Side-chain substitutions in a nanobody directed against holo-[acyl-carrier-protein] synthase

The target was holo-[acyl-carrier-protein] synthase from Nitrobacteraceae.

Target sequence: MMVLGHGVDLVDVESIRRWIEDPRDPLVSRCFNAEEITEIGEGSDRVERLAGRFAAKEAVLKALGTGYGAGISFKDVVVRRNAGCPPEVVLRGGAASAAAAMGVIDWKLSISHAGGMSIASAIALGVPPQSAHPAEGPR

Starting nanobody, numbered sequentially along the chain: QVQLVESGGGLVQPGGSLRLSCAASRSLSSFFFTGWYRQAPGKERESVASHIREGDTWYADSVKGRFTISRDNAKNTVYLQMNSLKPEDTAVYYCTTIDSERLERSWGQGTQVTVSS

Predicted starting complex, target first:
Amino acid sequence: MMVLGHGVDLVDVESIRRWIEDPRDPLVSRCFNAEEITEIGEGSDRVERLAGRFAAKEAVLKALGTGYGAGISFKDVVVRRNAGCPPEVVLRGGAASAAAAMGVIDWKLSISHAGGMSIASAIALGVPPQSAHPAEGPR
Amino acid sequence: QVQLVESGGGLVQPGGSLRLSCAASRSLSSFFFTGWYRQAPGKERESVASHIREGDTWYADSVKGRFTISRDNAKNTVYLQMNSLKPEDTAVYYCTTIDSERLERSWGQGTQVTVSS
């Protein structure tokens, strides 16, 4: 089992607040699934939780080396949290396909908040493919 | 700060087409969000079409099927192809971005589109 990728992202919580408060921008609903929004809830820390999840999605996409690639939606990266457990990564769609192609079988995700910022670190773990691809894309 | 320069607006008859361009002062890969908003006289500015990164594309219901957002990464340029234009599409069209690093929004100066017989 090897580290196949590592991504880190830092998010300004106030930037997320401005998105939530702007009814002209559907960015929250475009970045987060309904179940994620429900899980985060409506408490006073909602904006900070959204910022942390956003940072986590960015960190995962950076670890895949495809964070700007076509066919991968931000919503393909789902962050879930069971009570008393570390946050978990569930990949769907294009993100799942990209991870499978790299040989990723597990993720380690950590999220922290301080000073109006949220940070996430994502480590992709797995076994790389055995042979080089003749049409290898950029990494 | 990011500079965004729109062009391609003008006067066109109903049913006509226009292609708007937005030249950015930085690589498009540095943006989390790129898109087009518009503001008609007496109305609030509204979102028309946008990308989150290169993969997520969104259109307002009022333009879906008629407008296409696209990009040319080599030219740092975002486009809005507007077909089957209607009088209700008359507005100032603004290019907008949100950078990936600081999540700061930037706006262009706007370009006027007028659809009139």

All structures, and all gains, losses and neutral effects, were computed rather than measured.

1. The first trial changed binder Glu54 to Ile and Trp58 to Thr. In CDR2, Glu54 had only grazed target Tyr68, Gly69 and Ala70, while Trp58 had rested against target Pro26 and Arg30. Judged against the parent sequence, the pair conferred diminished predicted binding. Ile54 reached target Leu61, Ile72 and Phe74, and Thr58 hydrogen-bonded to Arg30 but left Pro26. The lost ring surface may have outweighed these gains.

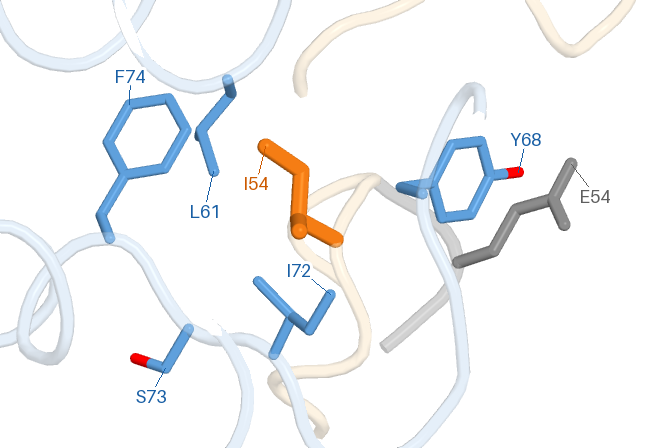
Glu54 to Ile near target Leu61, Ile72 and Phe74, with the old binder overlaid on the new pose, the old side chain gray, the new one orange and target residues blue. Each close-up shows one of several predicted models, with close polar atoms joined by dashes; the description keeps to bonds found in a majority of the models.

2. Binder Phe32 was changed to Leu and Asp56 to Tyr. Phe32, in CDR1, had nestled among target Trp19, Cys31, Phe54 and Phe74, and Asp56, in CDR2, had formed a salt bridge with target Arg30. Predicted binding was far weaker than in the parent sequence. The variant could not be placed reliably, perhaps because a hydrophobic anchor and a charge pair were disturbed together.

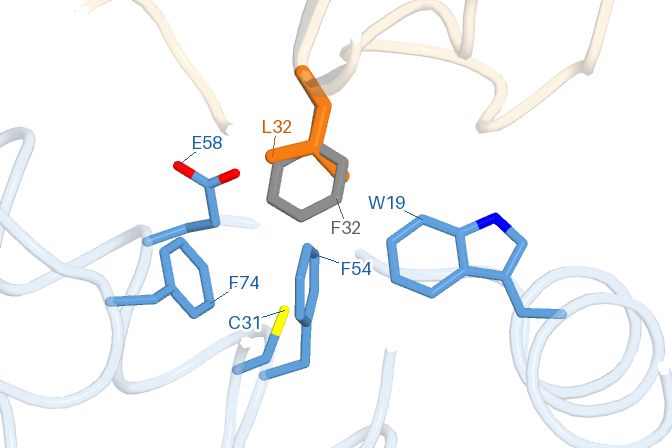
Phe32 to Leu, with target Trp19, Cys31, Phe54 and Phe74.

3. Binder Asp56 to His was combined with Arg105 to His in CDR3. The original residues had formed salt bridges with target Arg30 and Asp25, respectively. Swapping in the histidines left a much weaker predicted binder. No dependable binding geometry emerged, and a mostly neutral histidine would probably have sustained neither bridge.

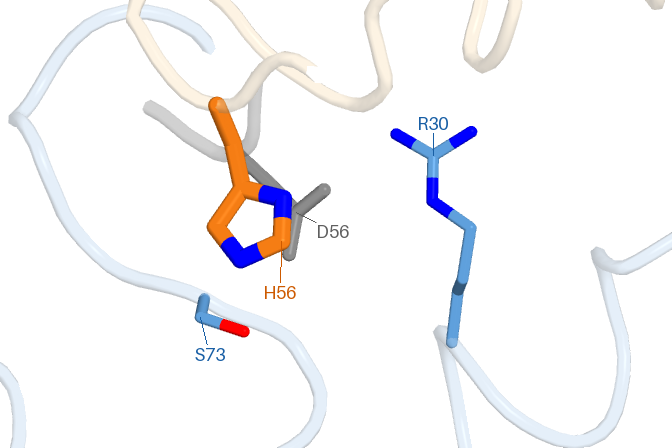
Asp56 to His, with target Arg30 and Ser73.

4. Binder Phe32 to Leu was next paired with Arg53 to Gly. Phe32 had occupied the patch around target Trp19, while Arg53, in CDR2, had formed a salt bridge with target Glu58 and a hydrogen bond with Tyr68. Owing to these substitutions, the modelled complex weakened. Leu32 exchanged target Cys31 for Tyr68, and Gly53 merely brushed Tyr68. The missing bridge was a plausible cause, although the two effects could not be separated.

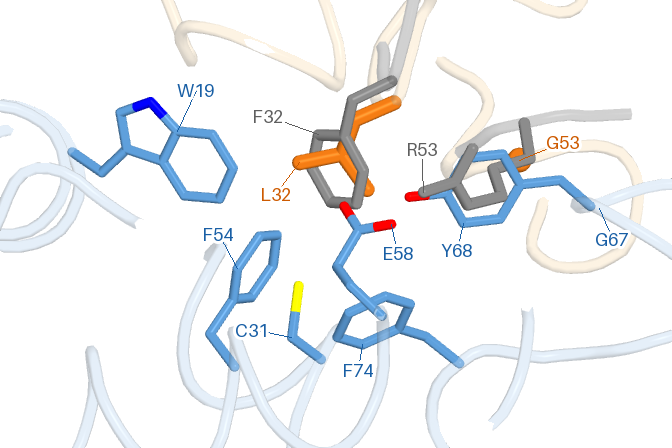
Phe32 to Leu and Arg53 to Gly, with target Trp19, Phe54, Glu58 and Tyr68.

5. Binder Glu54 to Leu and Trp58 to Arg were examined together. Glu54 had skimmed the target's Tyr68 loop, and Trp58 had covered target Pro26 and Arg30. Predicted binding was enhanced, and this variant became the parent sequence. Leu54 settled against target Leu61, Ile72, Ser73 and Phe74, making a backbone-to-backbone hydrogen bond with the last. Arg58 kept both tryptophan contacts and hydrogen-bonded to the target's Arg24 backbone. Nearby, binder Ser50 gained a hydrogen bond to target Asp25 as binder Tyr37 lost one. Unlike the pair in trial 1, this one filled the hydrophobic patch without giving up Pro26, which may explain the difference.

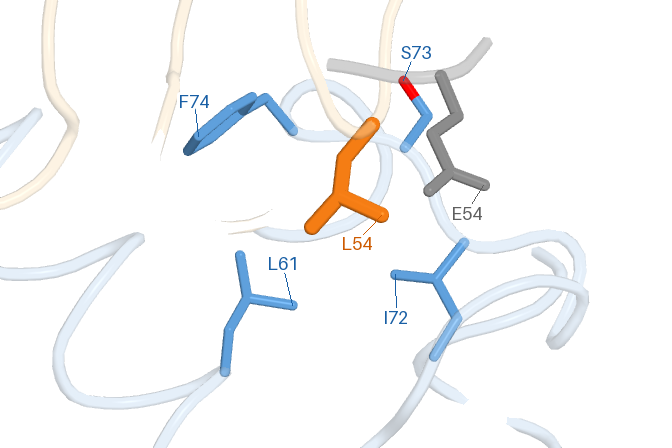
Glu54 to Leu beside target Leu61, Ile72, Ser73 and Phe74, with the old binder overlaid on the new pose.

6. Binder Arg53 was changed to Ala, and Leu54 back to Glu. Arg53 had paired with target Glu58, and Leu54 had filled the patch around target Phe74. Predicted affinity was severely compromised. Ala53 lay against target Tyr68, Glu54 hardly reached Tyr68 and Gly69, and binder Asp56 lost its backbone hydrogen bond to target Arg30. CDR2 had apparently surrendered both an electrostatic and a hydrophobic hold.

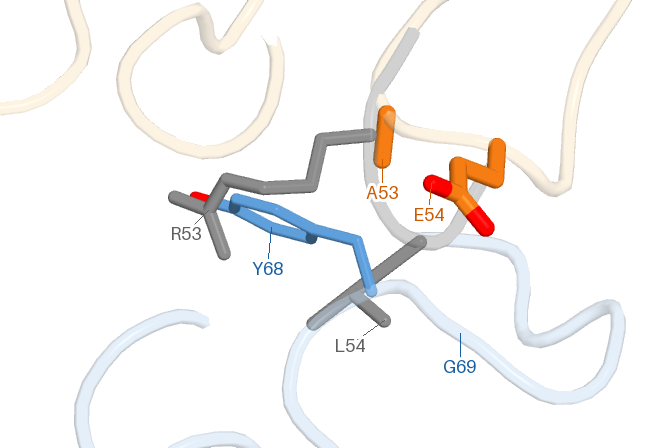
Arg53 to Ala and Leu54 to Glu near target Tyr68 and Gly69, with the old binder overlaid on the new pose.

7. Binder Arg105, which by now only grazed target Asp22, was changed to Lys. Relative to the parent sequence, this conferred diminished predicted binding. Lys105 formed a salt bridge with Asp22, but it and binder Arg45 both lay near the like charge of target Arg24. Binder Arg45 and Arg58 also lost backbone-mediated hydrogen bonds with Arg24. Repulsion and lost bonds probably cost more than the bridge supplied.

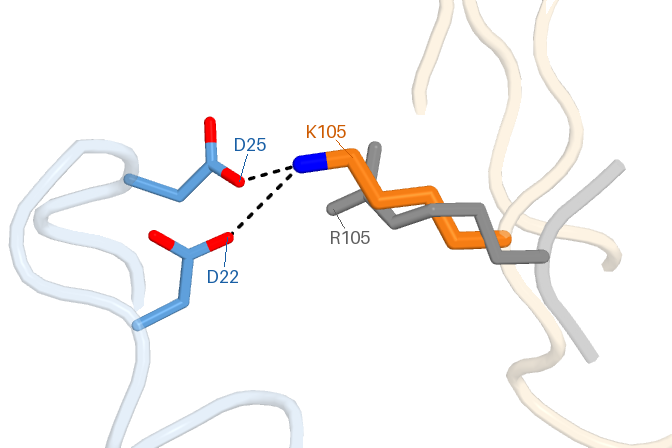
Arg105 to Lys, with target Asp22 and Asp25.

8. Binder His51, a CDR2 residue in marginal contact with target Arg30, was changed to Gly. In this variant, the computed association was weaker than in the parent sequence. Contact at position 51 remained marginal, but hydrogen bonds from binder Ser50 to target Asp25 and from binder Leu54 to target Phe74 were among those lost. Glycine may have loosened the loop that positioned both residues.

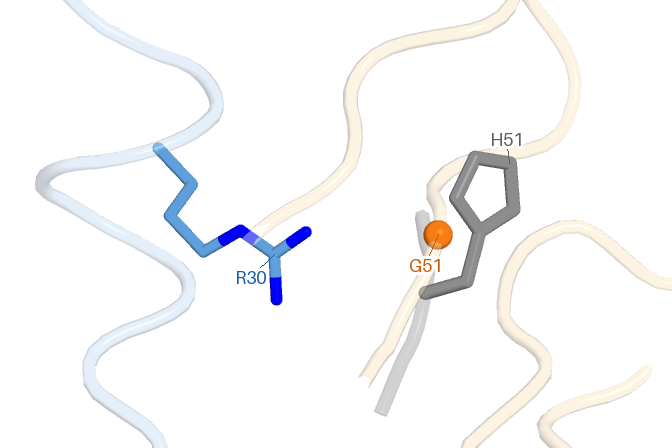
His51 to Gly, with target Arg30.

9. In CDR1, binder Phe32 was changed to Ile and Phe33 to Tyr. Phe32 had touched target Trp19, Cys31, Phe54 and Phe74, and Phe33 had lain against target Asp25 and Leu27. Introducing both left a weaker predicted binder. Tyr33 kept its contacts and added a hydrogen bond to Asp25, whereas Ile32 retained only target Phe54. The shorter, branched side chain seemed unable to span the aromatic patch.

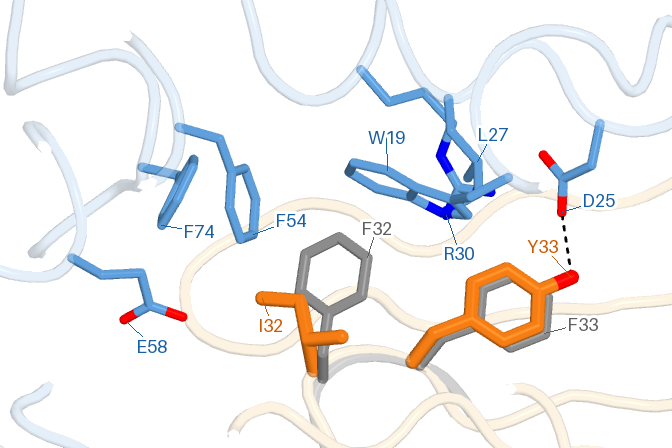
Phe32 to Ile and Phe33 to Tyr, with target Trp19, Asp25, Leu27 and Phe54.

10. Binder Ser50, a CDR2 residue hydrogen-bonded to target Asp25 and Arg30, was changed to Tyr. With this substitution, the modelled complex weakened greatly. No trustworthy arrangement of the two proteins was found, suggesting that the ring was too large for this polar site.

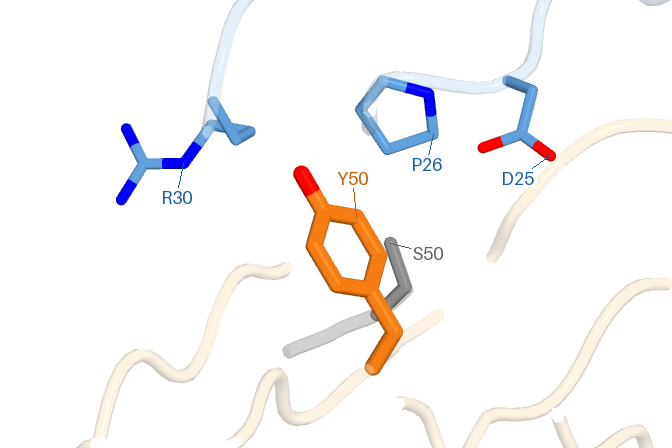
Ser50 to Tyr, with target Asp25, Pro26 and Arg30.

11. Binder Ser50 to Pro was examined with Leu54 to Val. Ser50 had linked target Asp25 and Arg30, and Leu54 had lain against target Leu61, Ile72, Ser73 and Phe74. Predicted binding was sharply diminished. The binder's position was again uncertain. Proline lacks a hydroxyl and constrains the backbone, while valine has less reach than leucine, so either could have contributed.

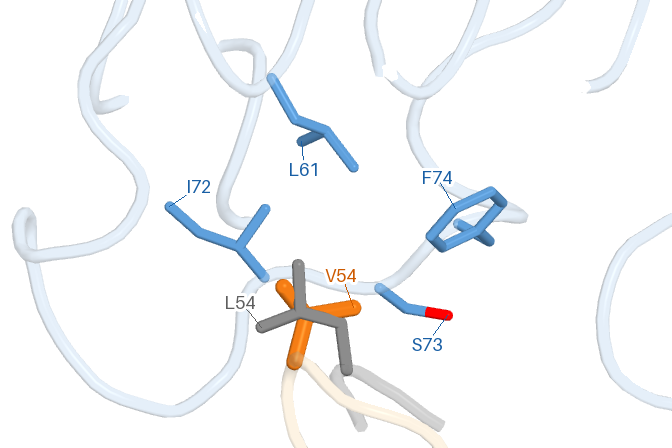
Leu54 to Val, with target Leu61, Ile72, Ser73 and Phe74.

12. Binder Leu54 was changed to Met and Arg58 to Ser. Leu54 had occupied the patch around target Phe74, and Arg58 had contacted target Pro26, Arg30 and the Arg24 backbone. Predicted affinity was compromised. Met54 made no persistent contact, and Ser58 touched only Arg30. Hydrophobicity at position 54 thus seemed insufficient, at least alongside a short residue at 58.

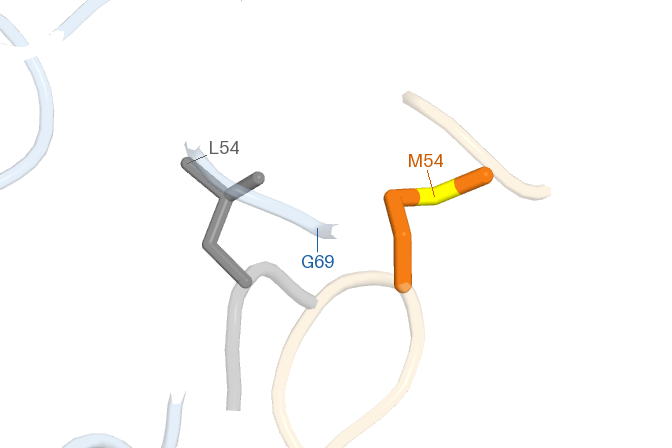
Leu54 to Met near target Gly69, with the old binder overlaid on the new pose.

13. Binder Phe33, which lay against target Asp25 and Leu27, was changed to Leu. This conferred essentially no change in predicted binding, and the parent sequence was retained. Leu33 kept only Leu27, while binder Arg53 and Leu54 gained contact with target Tyr68. An aliphatic side chain apparently served Leu27 about as well as a ring.

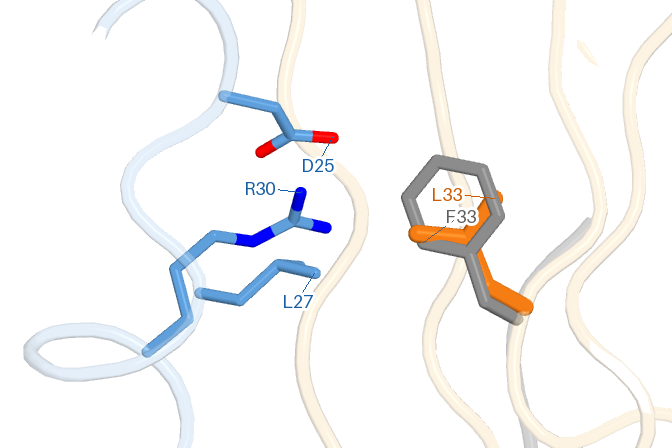
Phe33 to Leu, with target Asp25, Leu27 and Arg30.

14. Binder Phe33, still beside target Asp25 and Leu27, was changed to Tyr alone. The computed association was stronger, and the variant became the parent sequence. Tyr33 preserved both contacts and hydrogen-bonded to Asp25. Binder Arg58 traded its bond to target Arg24 for a salt bridge with Asp25, and binder Ile98 and Leu103 gained interactions with target Trp19, although Phe32 left target Phe74. The hydroxyl probably suited the carboxylate, and the result implicated Ile32 in the decline in trial 9.

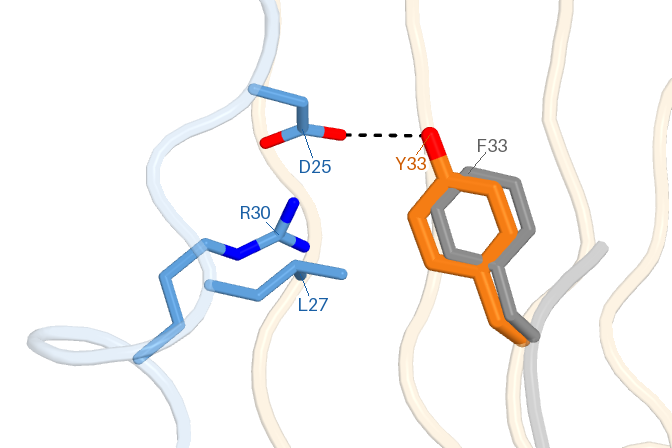
Phe33 to Tyr, with target Asp25, Leu27 and Arg30.

15. Binder His51 to Gly was examined with Glu101 to Ala in CDR3. The original residues had only brushed target Arg30 and Leu10, respectively. The pair left a weaker predicted binder. Gly51 still grazed Arg30, and Ala101 had no lasting contact. Binder Asp56 lost its salt bridge with Arg30, and binder Leu54 and Leu103 lost backbone hydrogen bonds with target Phe74 and Trp19. As in trial 8, a looser CDR2 was a possible cause.

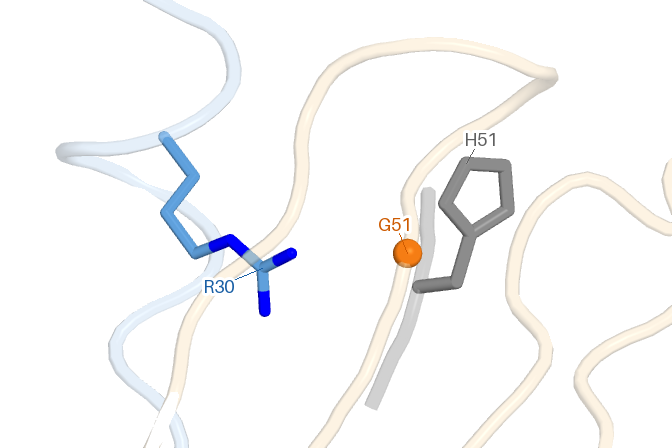
His51 to Gly, with target Arg30.

The best design was that of trial 14, carrying Phe33 to Tyr, Glu54 to Leu and Trp58 to Arg. Its interface was modelled with confidence, and its predicted binding far exceeded that of the starting nanobody.

Final sequence: QVQLVESGGGLVQPGGSLRLSCAASRSLSSFFYTGWYRQAPGKERESVASHIRLGDTRYADSVKGRFTISRDNAKNTVYLQMNSLKPEDTAVYYCTTIDSERLERSWGQGTQVTVSS

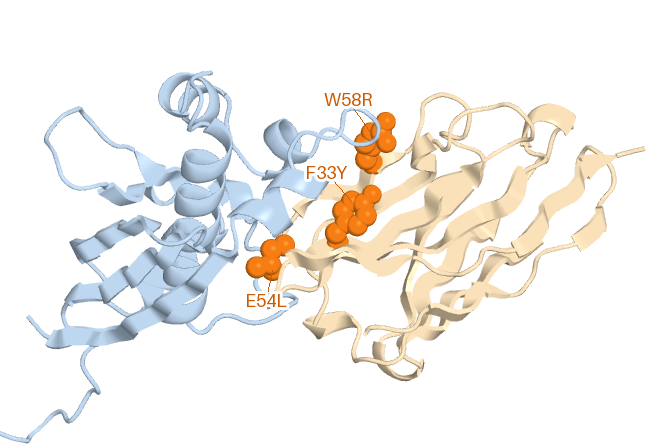
The final complex, with the target pale blue, the binder pale orange and the side chains that differ from the start as orange spheres.

The predictions favored a binder that combined hydrophobic cover with well-placed polar partners. The surface around target Trp19 and Phe54 was best served by Phe at binder position 32, supported by Ile98 and Leu103. Target Asp25 and Leu27 favored a ring bearing a hydrogen-bond donor, Tyr33. Target Asp25 and Arg30 were held by the small, polar Ser50 and by complementary charges from binder Arg58 and Asp56, respectively, while target Glu58 paired with binder Arg53. Leu54 suited the patch around target Leu61 and Phe74, although positions 32, 53, 54, 56 and 58 were only ever altered alongside another. The predictions disfavored bulk at position 50, glycine at 51 and lysine at 105 near target Arg24, along with combinations that shrank residue 32 or 58 or removed the charge at 53 or 56.